Target, an RNA-binding protein from Planctomycetales: MAPRDPQLLSQALAELISLRGFARSRADSDLHDTWRKVAGDSWSESTKPVKISRGVLYVDVRSSALLGELAAFHGPELTQQFQQLAPHLRVKSIKFRLAGK

Starting design, a 91-residue minibinder: SEEDKLFKKYFKRMKEALLKEFEETTYTDDTIDDLLALNLITFLRIFAKGRIPSEEEIEEEVRKVAKEMGGVDEDTIQIAIRIQKEVFLGQ

Co-folded model of the target and the binder:
């Protein structure tokens, strides 16, 4: 069943567009652009930043072999580089995890 | 109408849950778009059925929509399931 007043759907869409604007202003291009700079040509196509929650940057990784390498050998260096480029994002650590579809 | 009042009530719950999520967590643009689209489409489909869904029906619908969108990461799926349960079941 759908609402009978067509303005309810248009108002709902307007409210979600406003939420998108709020969320995007918080995320902004800095998260995505910063990760691309930190990951560089080595890892940008095989990793994807997902979110920053309570100081933890979550990064999805395409393969379990790459996950092991990044988590074991590169986490602190990548965290430091991210902090230098985007201190306002207040990242304290990076958690790598296997991407799910 | 009664349908309009119910739509407003459930949509308000969804809007508030999404706002809280975005206040607590910073997402990439792609994840924001996926989360909004997945929740809106699922909400409209569940609401259109005209009955209170089970938890299993909610999860099934979220995953069906996510597949139709071309695949959505599991974390985003789990967030959408949680929000839709809050919307329709008060959880």
């Amino acid at each position: 069943m759908a609402p009978r007043d067509p303005q309810l759907l248009s108002q709902a869409l307007a409210e979600l567009i406003s939420l998108r604007g709020f969320a995007r202003s918080r995320a902004d291009s800095d998260l995505h652009d910063t990760w691309r700079k930190v990951a560089g040509d080595s890892w940008s196509e095989s990793t994807k930043p997902v979110k920053i929650s309570r100081g933890v940057l979550y990064v999805d990784v395409r393969s379990s072999a790459l996950l092991g390498e990044l988590a074991a050998f590169h986490g602190p260096e990548l965290t430091q580089q991210f902090q230098q480029l985007a201190p306002h994002l207040r990242v304290k650590s990076i958690k790598f995890r296997l991407a799910g579809k | 109408s009664e349908e309009d009042k119910l739509f407003k009530k459930y949509f308000k719950r969804m809007k508030e849950a999404l706002l809280k999520e975005f206040e607590e967590t910073t997402y990439t643009d792609d994840t924001i778009d996926d989360l909004l689209a997945l929740n809106l489409i699922t909400f409209l489909r569940i609401f259109a059925k005209g009955r209170i869904p089970s938890e299993e029906e909610i999860e099934e619908e979220v995953r069906k929509v996510a597949k139709e969108m071309g695949g959505v990461d599991e974390d985003t799926i789990q967030i959408a399931i949680r929000i839709q349960k809050e919307v329709f079941l008060g959880q």

The site follows a helical stretch of the target, from hydrophobic L8, A12, L16, L19, F22 and A23 to basic R20, R24 and R26, with the target's N-terminal loop at one end. Binder helices 1 and 2 lie along it, and their connecting loop reaches toward target I52. All structures and effects on binding here are computed predictions, not laboratory measurements. Each trial modifies the parent sequence, the best design so far.

## Trial 1

F22Y+K49L ranks about level with the parent sequence and is not kept. Binder Y22 meets target F22, A23 and R26 as the phenylalanine did, so the hydroxyl appears to add little. Binder position 49 only grazes target M1 with either side chain.

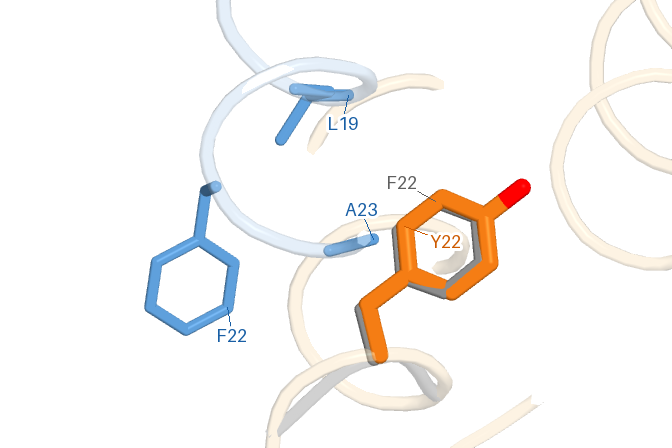
F22Y beside target L19, F22 and A23, with the old side chain gray, the new one orange and target residues blue. Only one of the repeated predictions is pictured each time, with dashes for its possible hydrogen bonds; the discussion ignores those that don't recur across predictions.

## Trial 2

F7K+K15E+F22M+E23Q ranks far worse. No reliable complex is predicted, so only the old contacts offer clues. F7K puts a charge where a ring lay against target P3, L8 and A12, and K15E could turn a salt bridge with target E15 into repulsion.

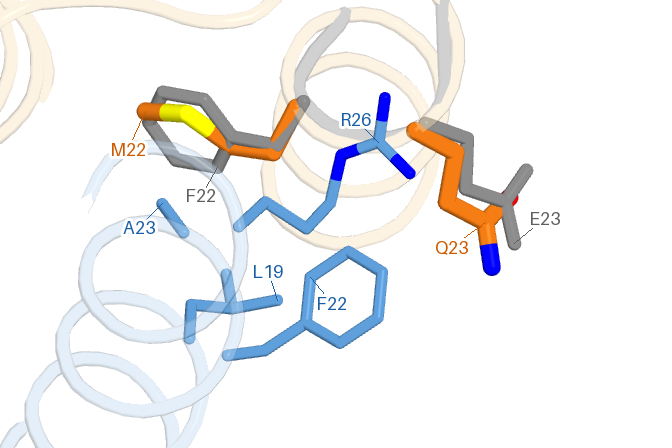
F22M and E23Q near target L19, F22, A23 and R26.

## Trial 3

T26I+A48I+D73E+D75Y ranks far better and becomes the parent sequence. Binder T26 touched target A27 and made a backbone hydrogen bond to target I52; the more hydrophobic I26 nestles among target R26, A27, D30 and H88. Binder T28 now reaches target L89, and binder D30 hydrogen-bonds to the backbone of target R54.

Binder I48 retains the backbone bond to target M1, position 73 is no longer near like-charged target D60, and position 75 gives up a salt bridge with target R97. The reseated loop plausibly helps, but no change is isolated.

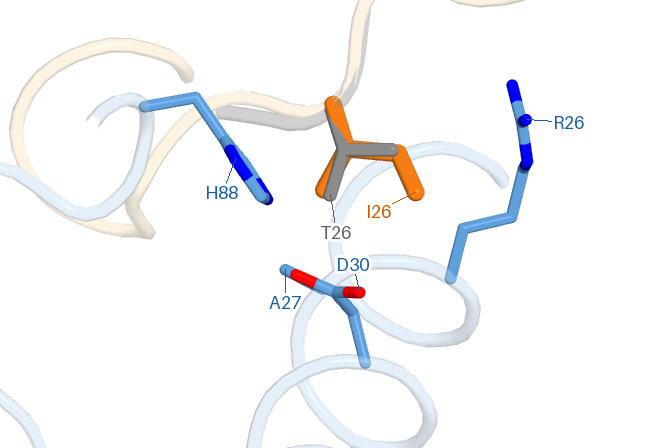
T26I among target R26, A27, D30 and H88.

## Trial 4

I32F+Y75E is strongly disfavored by the calculation. Binder I32 fits against target R20, A23 and R24, whereas the bulkier F32 loses the last. Binder position 75, previously just brushing target R90, forms salt bridges with target K51 and R97. Binder I26 leaves target D30 and H88, so the new bridges may come at the expense of loop packing.

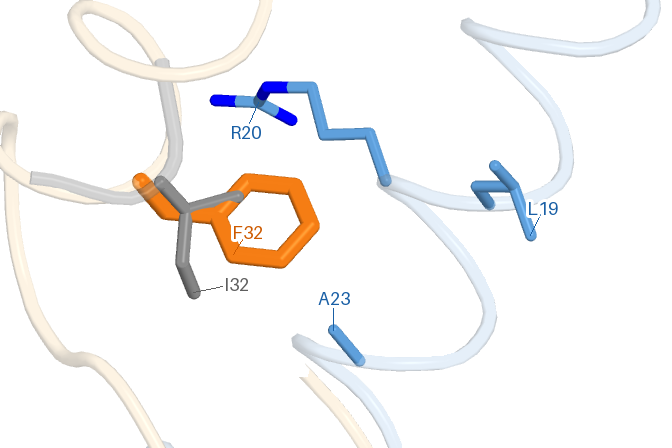
I32F beside target L19, R20 and A23.

## Trial 5

The predicted effect of D4Y+L19V+I32G+L40Y is strongly negative. The binder cannot be placed with confidence. D4Y removes the carboxylate that bonded to the backbone of target R4 and D5, while I32G removes packing against target R20, A23 and R24 and may loosen helix 2. The other two changes alter hydrophobic contacts and could also contribute.

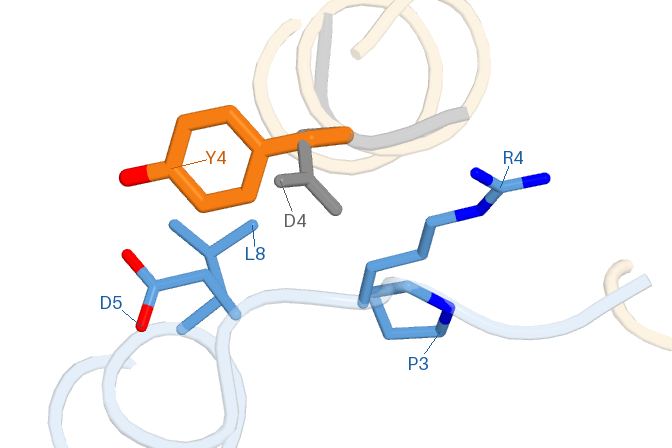
D4Y near target P3, R4, D5 and L8.

## Trial 6

I26S+D29E leaves the ranking essentially unchanged, and the parent sequence stays. Binder S26 trades broad packing for a hydrogen bond to target D30, which may compensate for its smaller size. Binder E29 preserves the salt bridge with target R24.

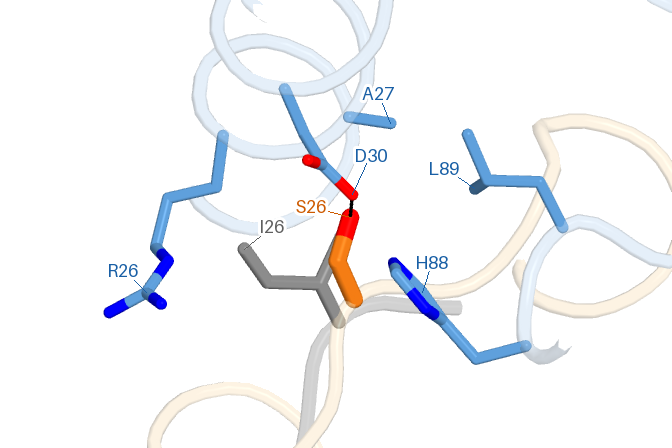
I26S among target R26, A27, D30, H88 and L89.

## Trial 7

D4N+F11Y+E24R+I26R ranks worse. Binder N4 loses the bond to the target D5 backbone. Binder R26 gives up target A27 and H88 and brings a like charge near target R26. Binder Y11 adds hydrogen bonds to target A12 and E15, apparently too little to compensate, while binder R24 makes no lasting contact.

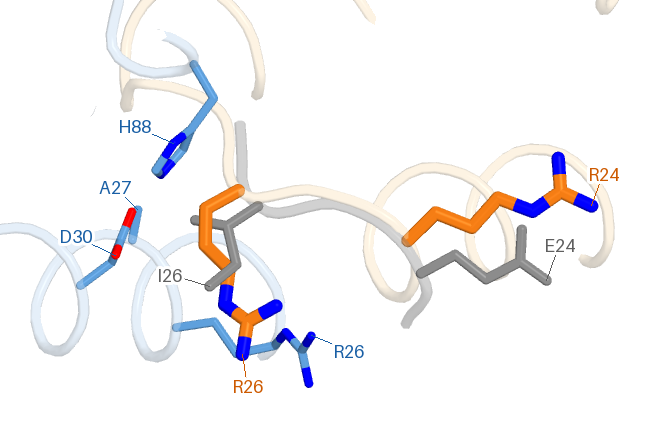
I26R and E24R near target R26, A27, D30 and H88.

## Trial 8

L18V+F22I+D30W+D33E is heavily disfavored. No dependable binding geometry emerges. Likely costs are losing the ring that covered target L19, F22 and A23, and the carboxylate that bonded to the target R54 backbone.

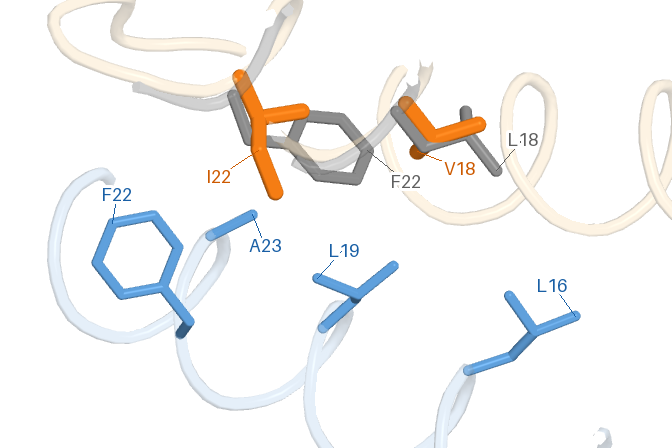
F22I and L18V near target L16, L19, F22 and A23.

## Trial 9

With I32P+D33Q, the design ranks far worse. Binder P32 holds only target A23, neutral Q33 loses the salt bridges with target R20 and R24, and the binder shifts position. Proline may also distort helix 2.

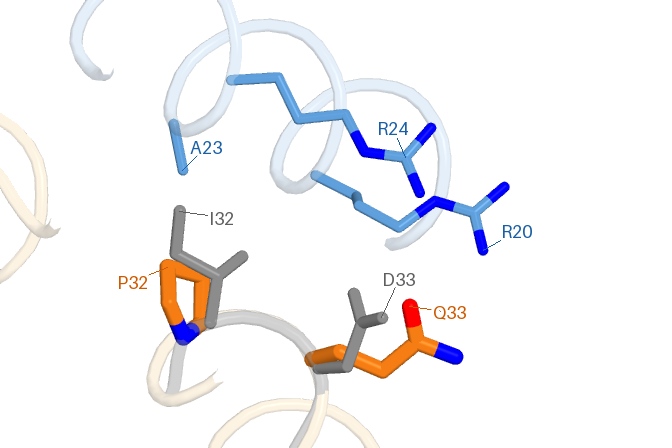
I32P and D33Q beside target R20, A23 and R24.

## Trial 10

E24R+I26V+D29L+D33L has a large negative predicted effect. Binder V26 keeps the isoleucine's partners, and position 24 stays peripheral. The leucines touch target R24 and R20 but cannot pair with their charges, making the lost salt bridges the likeliest cause.

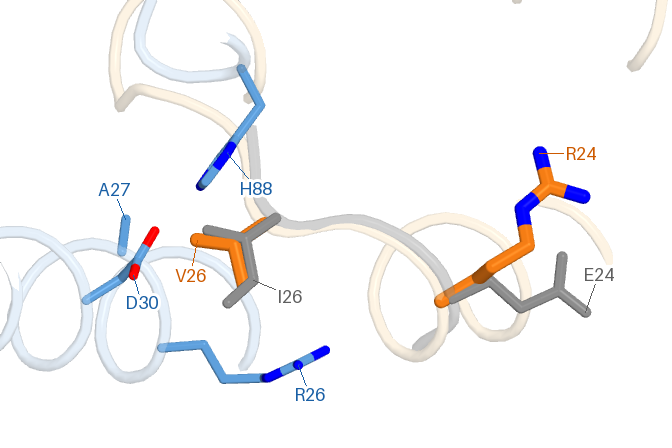
I26V and E24R near target R26, A27, D30 and H88.

## Trial 11

D30V+L36E ranks far worse. Binder V30 cannot make the side-chain hydrogen bond to target R54, and the binder loop lets go of target D30, H88 and L89. Binder E36 still meets target R20 and adds a bond to its backbone, but places a charge beside hydrophobic target L16, which may be costly.

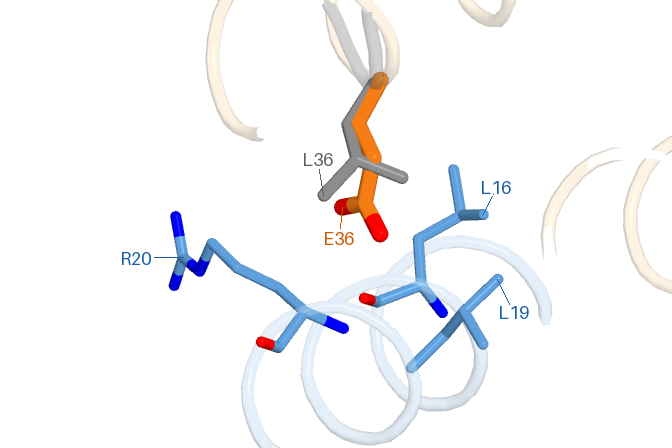
L36E beside target L16, L19 and R20.

## Trial 12

F11L+L40K+F47W+E73W is strongly disfavored by the calculation. Binder F11 spanned target A12, E15 and L16; L11 reaches only the first. Binder K40 sets a charge against target L16. New contacts from binder W47 to the target M1 backbone and W73 to target K48, D60 and A99 seem unable to offset the poorer hydrophobic cover.

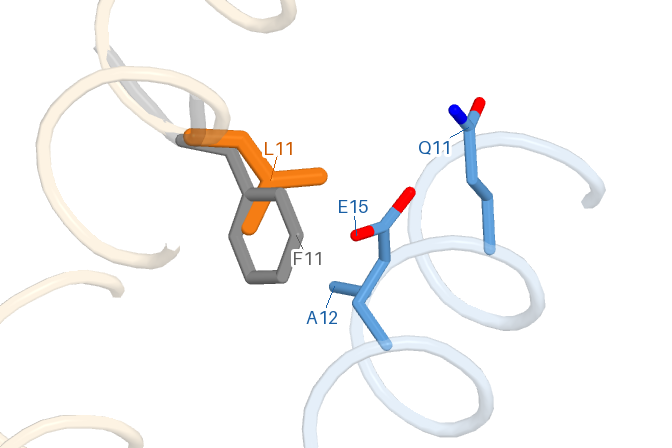
F11L beside target Q11, A12 and E15.

## Trial 13

For D30E+I48A, the predicted effect is negative. Binder A48 keeps the backbone bond to target M1, but E30 loses the bond to target R54, and binder I26 slips off target H88. This suggests that length matters at binder position 30 even when charge is preserved.

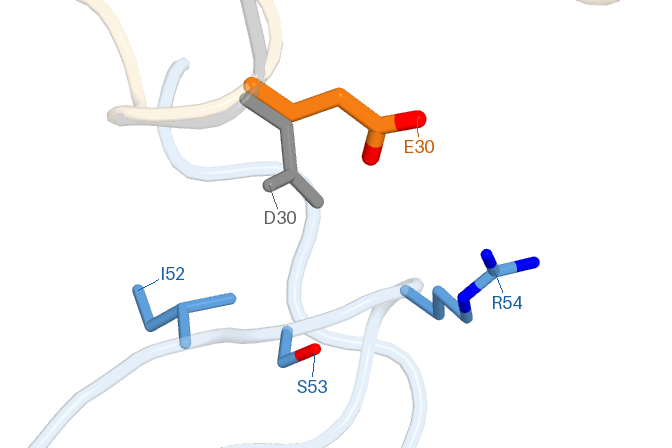
D30E near target I52, S53 and R54.

## Trial 14

F7Y+E73D ranks worse. Binder Y7 keeps target P3 and L8 but loses A12, perhaps because a hydroxyl suits this nonpolar patch poorly. Binder position 73 goes from no lasting contact to a faint one with target R90.

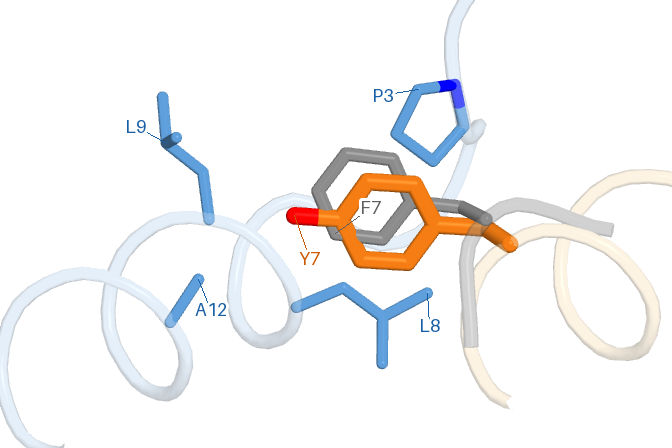
F7Y among target P3, L8, L9 and A12.

## Trial 15

M14L+E23Q is favored by the calculation, and both changes enter the parent sequence. Binder position 14 loses a marginal contact with target L16, and Q23 meets target F22 and R26 just as E23 did. These contacts do not explain the gain. It may be indirect, since binder L18 now rests on target L19 and binder E73 pairs with target R90.

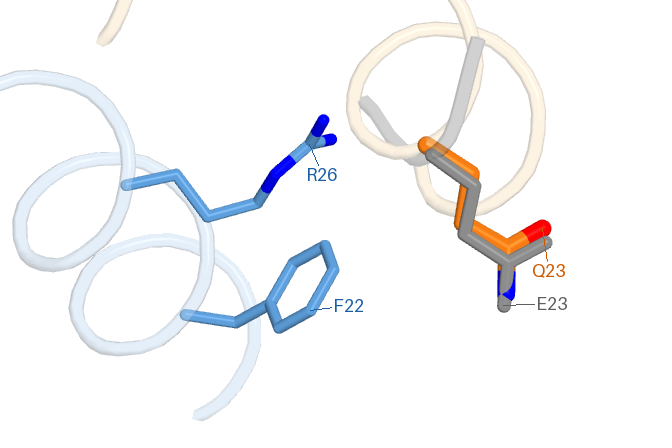
E23Q beside target F22 and R26.

## Trial 16

D4N+F11L+Q23E+D33E ranks far worse than the new parent sequence. Binder N4 loses the bonds to the target R4 and D5 backbone, and binder L11 again loses target E15 and L16. Binder E23 and E33 keep their partners, pointing to positions 4 and 11, although Q23E also reverses part of trial 15.

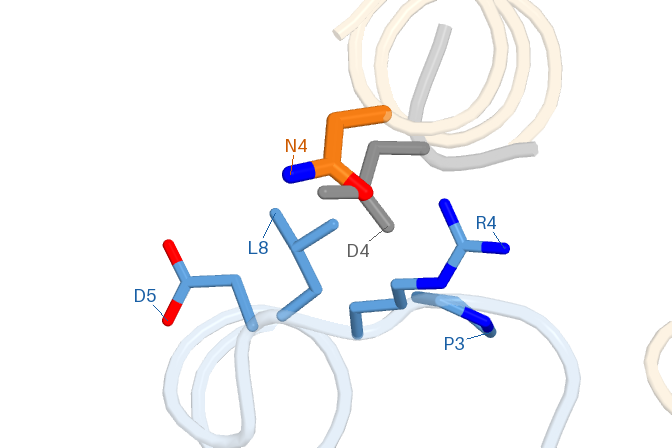
D4N near target P3, R4, D5 and L8.

## Final design

The best design comes from trial 15, carries M14L+E23Q+T26I+A48I+D73E+D75Y and ranks far better than the start: SEEDKLFKKYFKRLKEALLKEFQETIYTDDTIDDLLALNLITFLRIFIKGRIPSEEEIEEEVRKVAKEMGGVEEYTIQIAIRIQKEVFLGQ

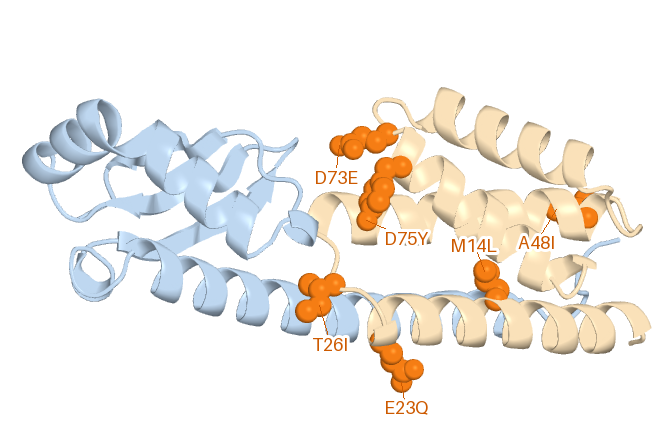
The final complex, with the target pale blue, the binder pale orange and side chains that differ from the start as orange spheres.

## What the target wants

The predictions favor a hydrophobic binder face along the target helix: phenylalanines at 7, 11 and 22, isoleucine at 32, and leucines at 18, 19, 36 and 40. Polar contacts anchor it. Binder D4 and D30 bond to the target backbone, K15 pairs with target E15, and acids at 29 and 33 pair with the target's R20/R24 patch. Binder position 26 suits isoleucine for packing, or apparently serine for a hydrogen bond to target D30.

Because changes came in groups, these preferences are inferences. The calculation disfavors designs that shrink the aromatic side chains, put charge against target L16, neutralize binder D33, replace binder D4 or D30, or put phenylalanine, glycine or proline at binder position 32.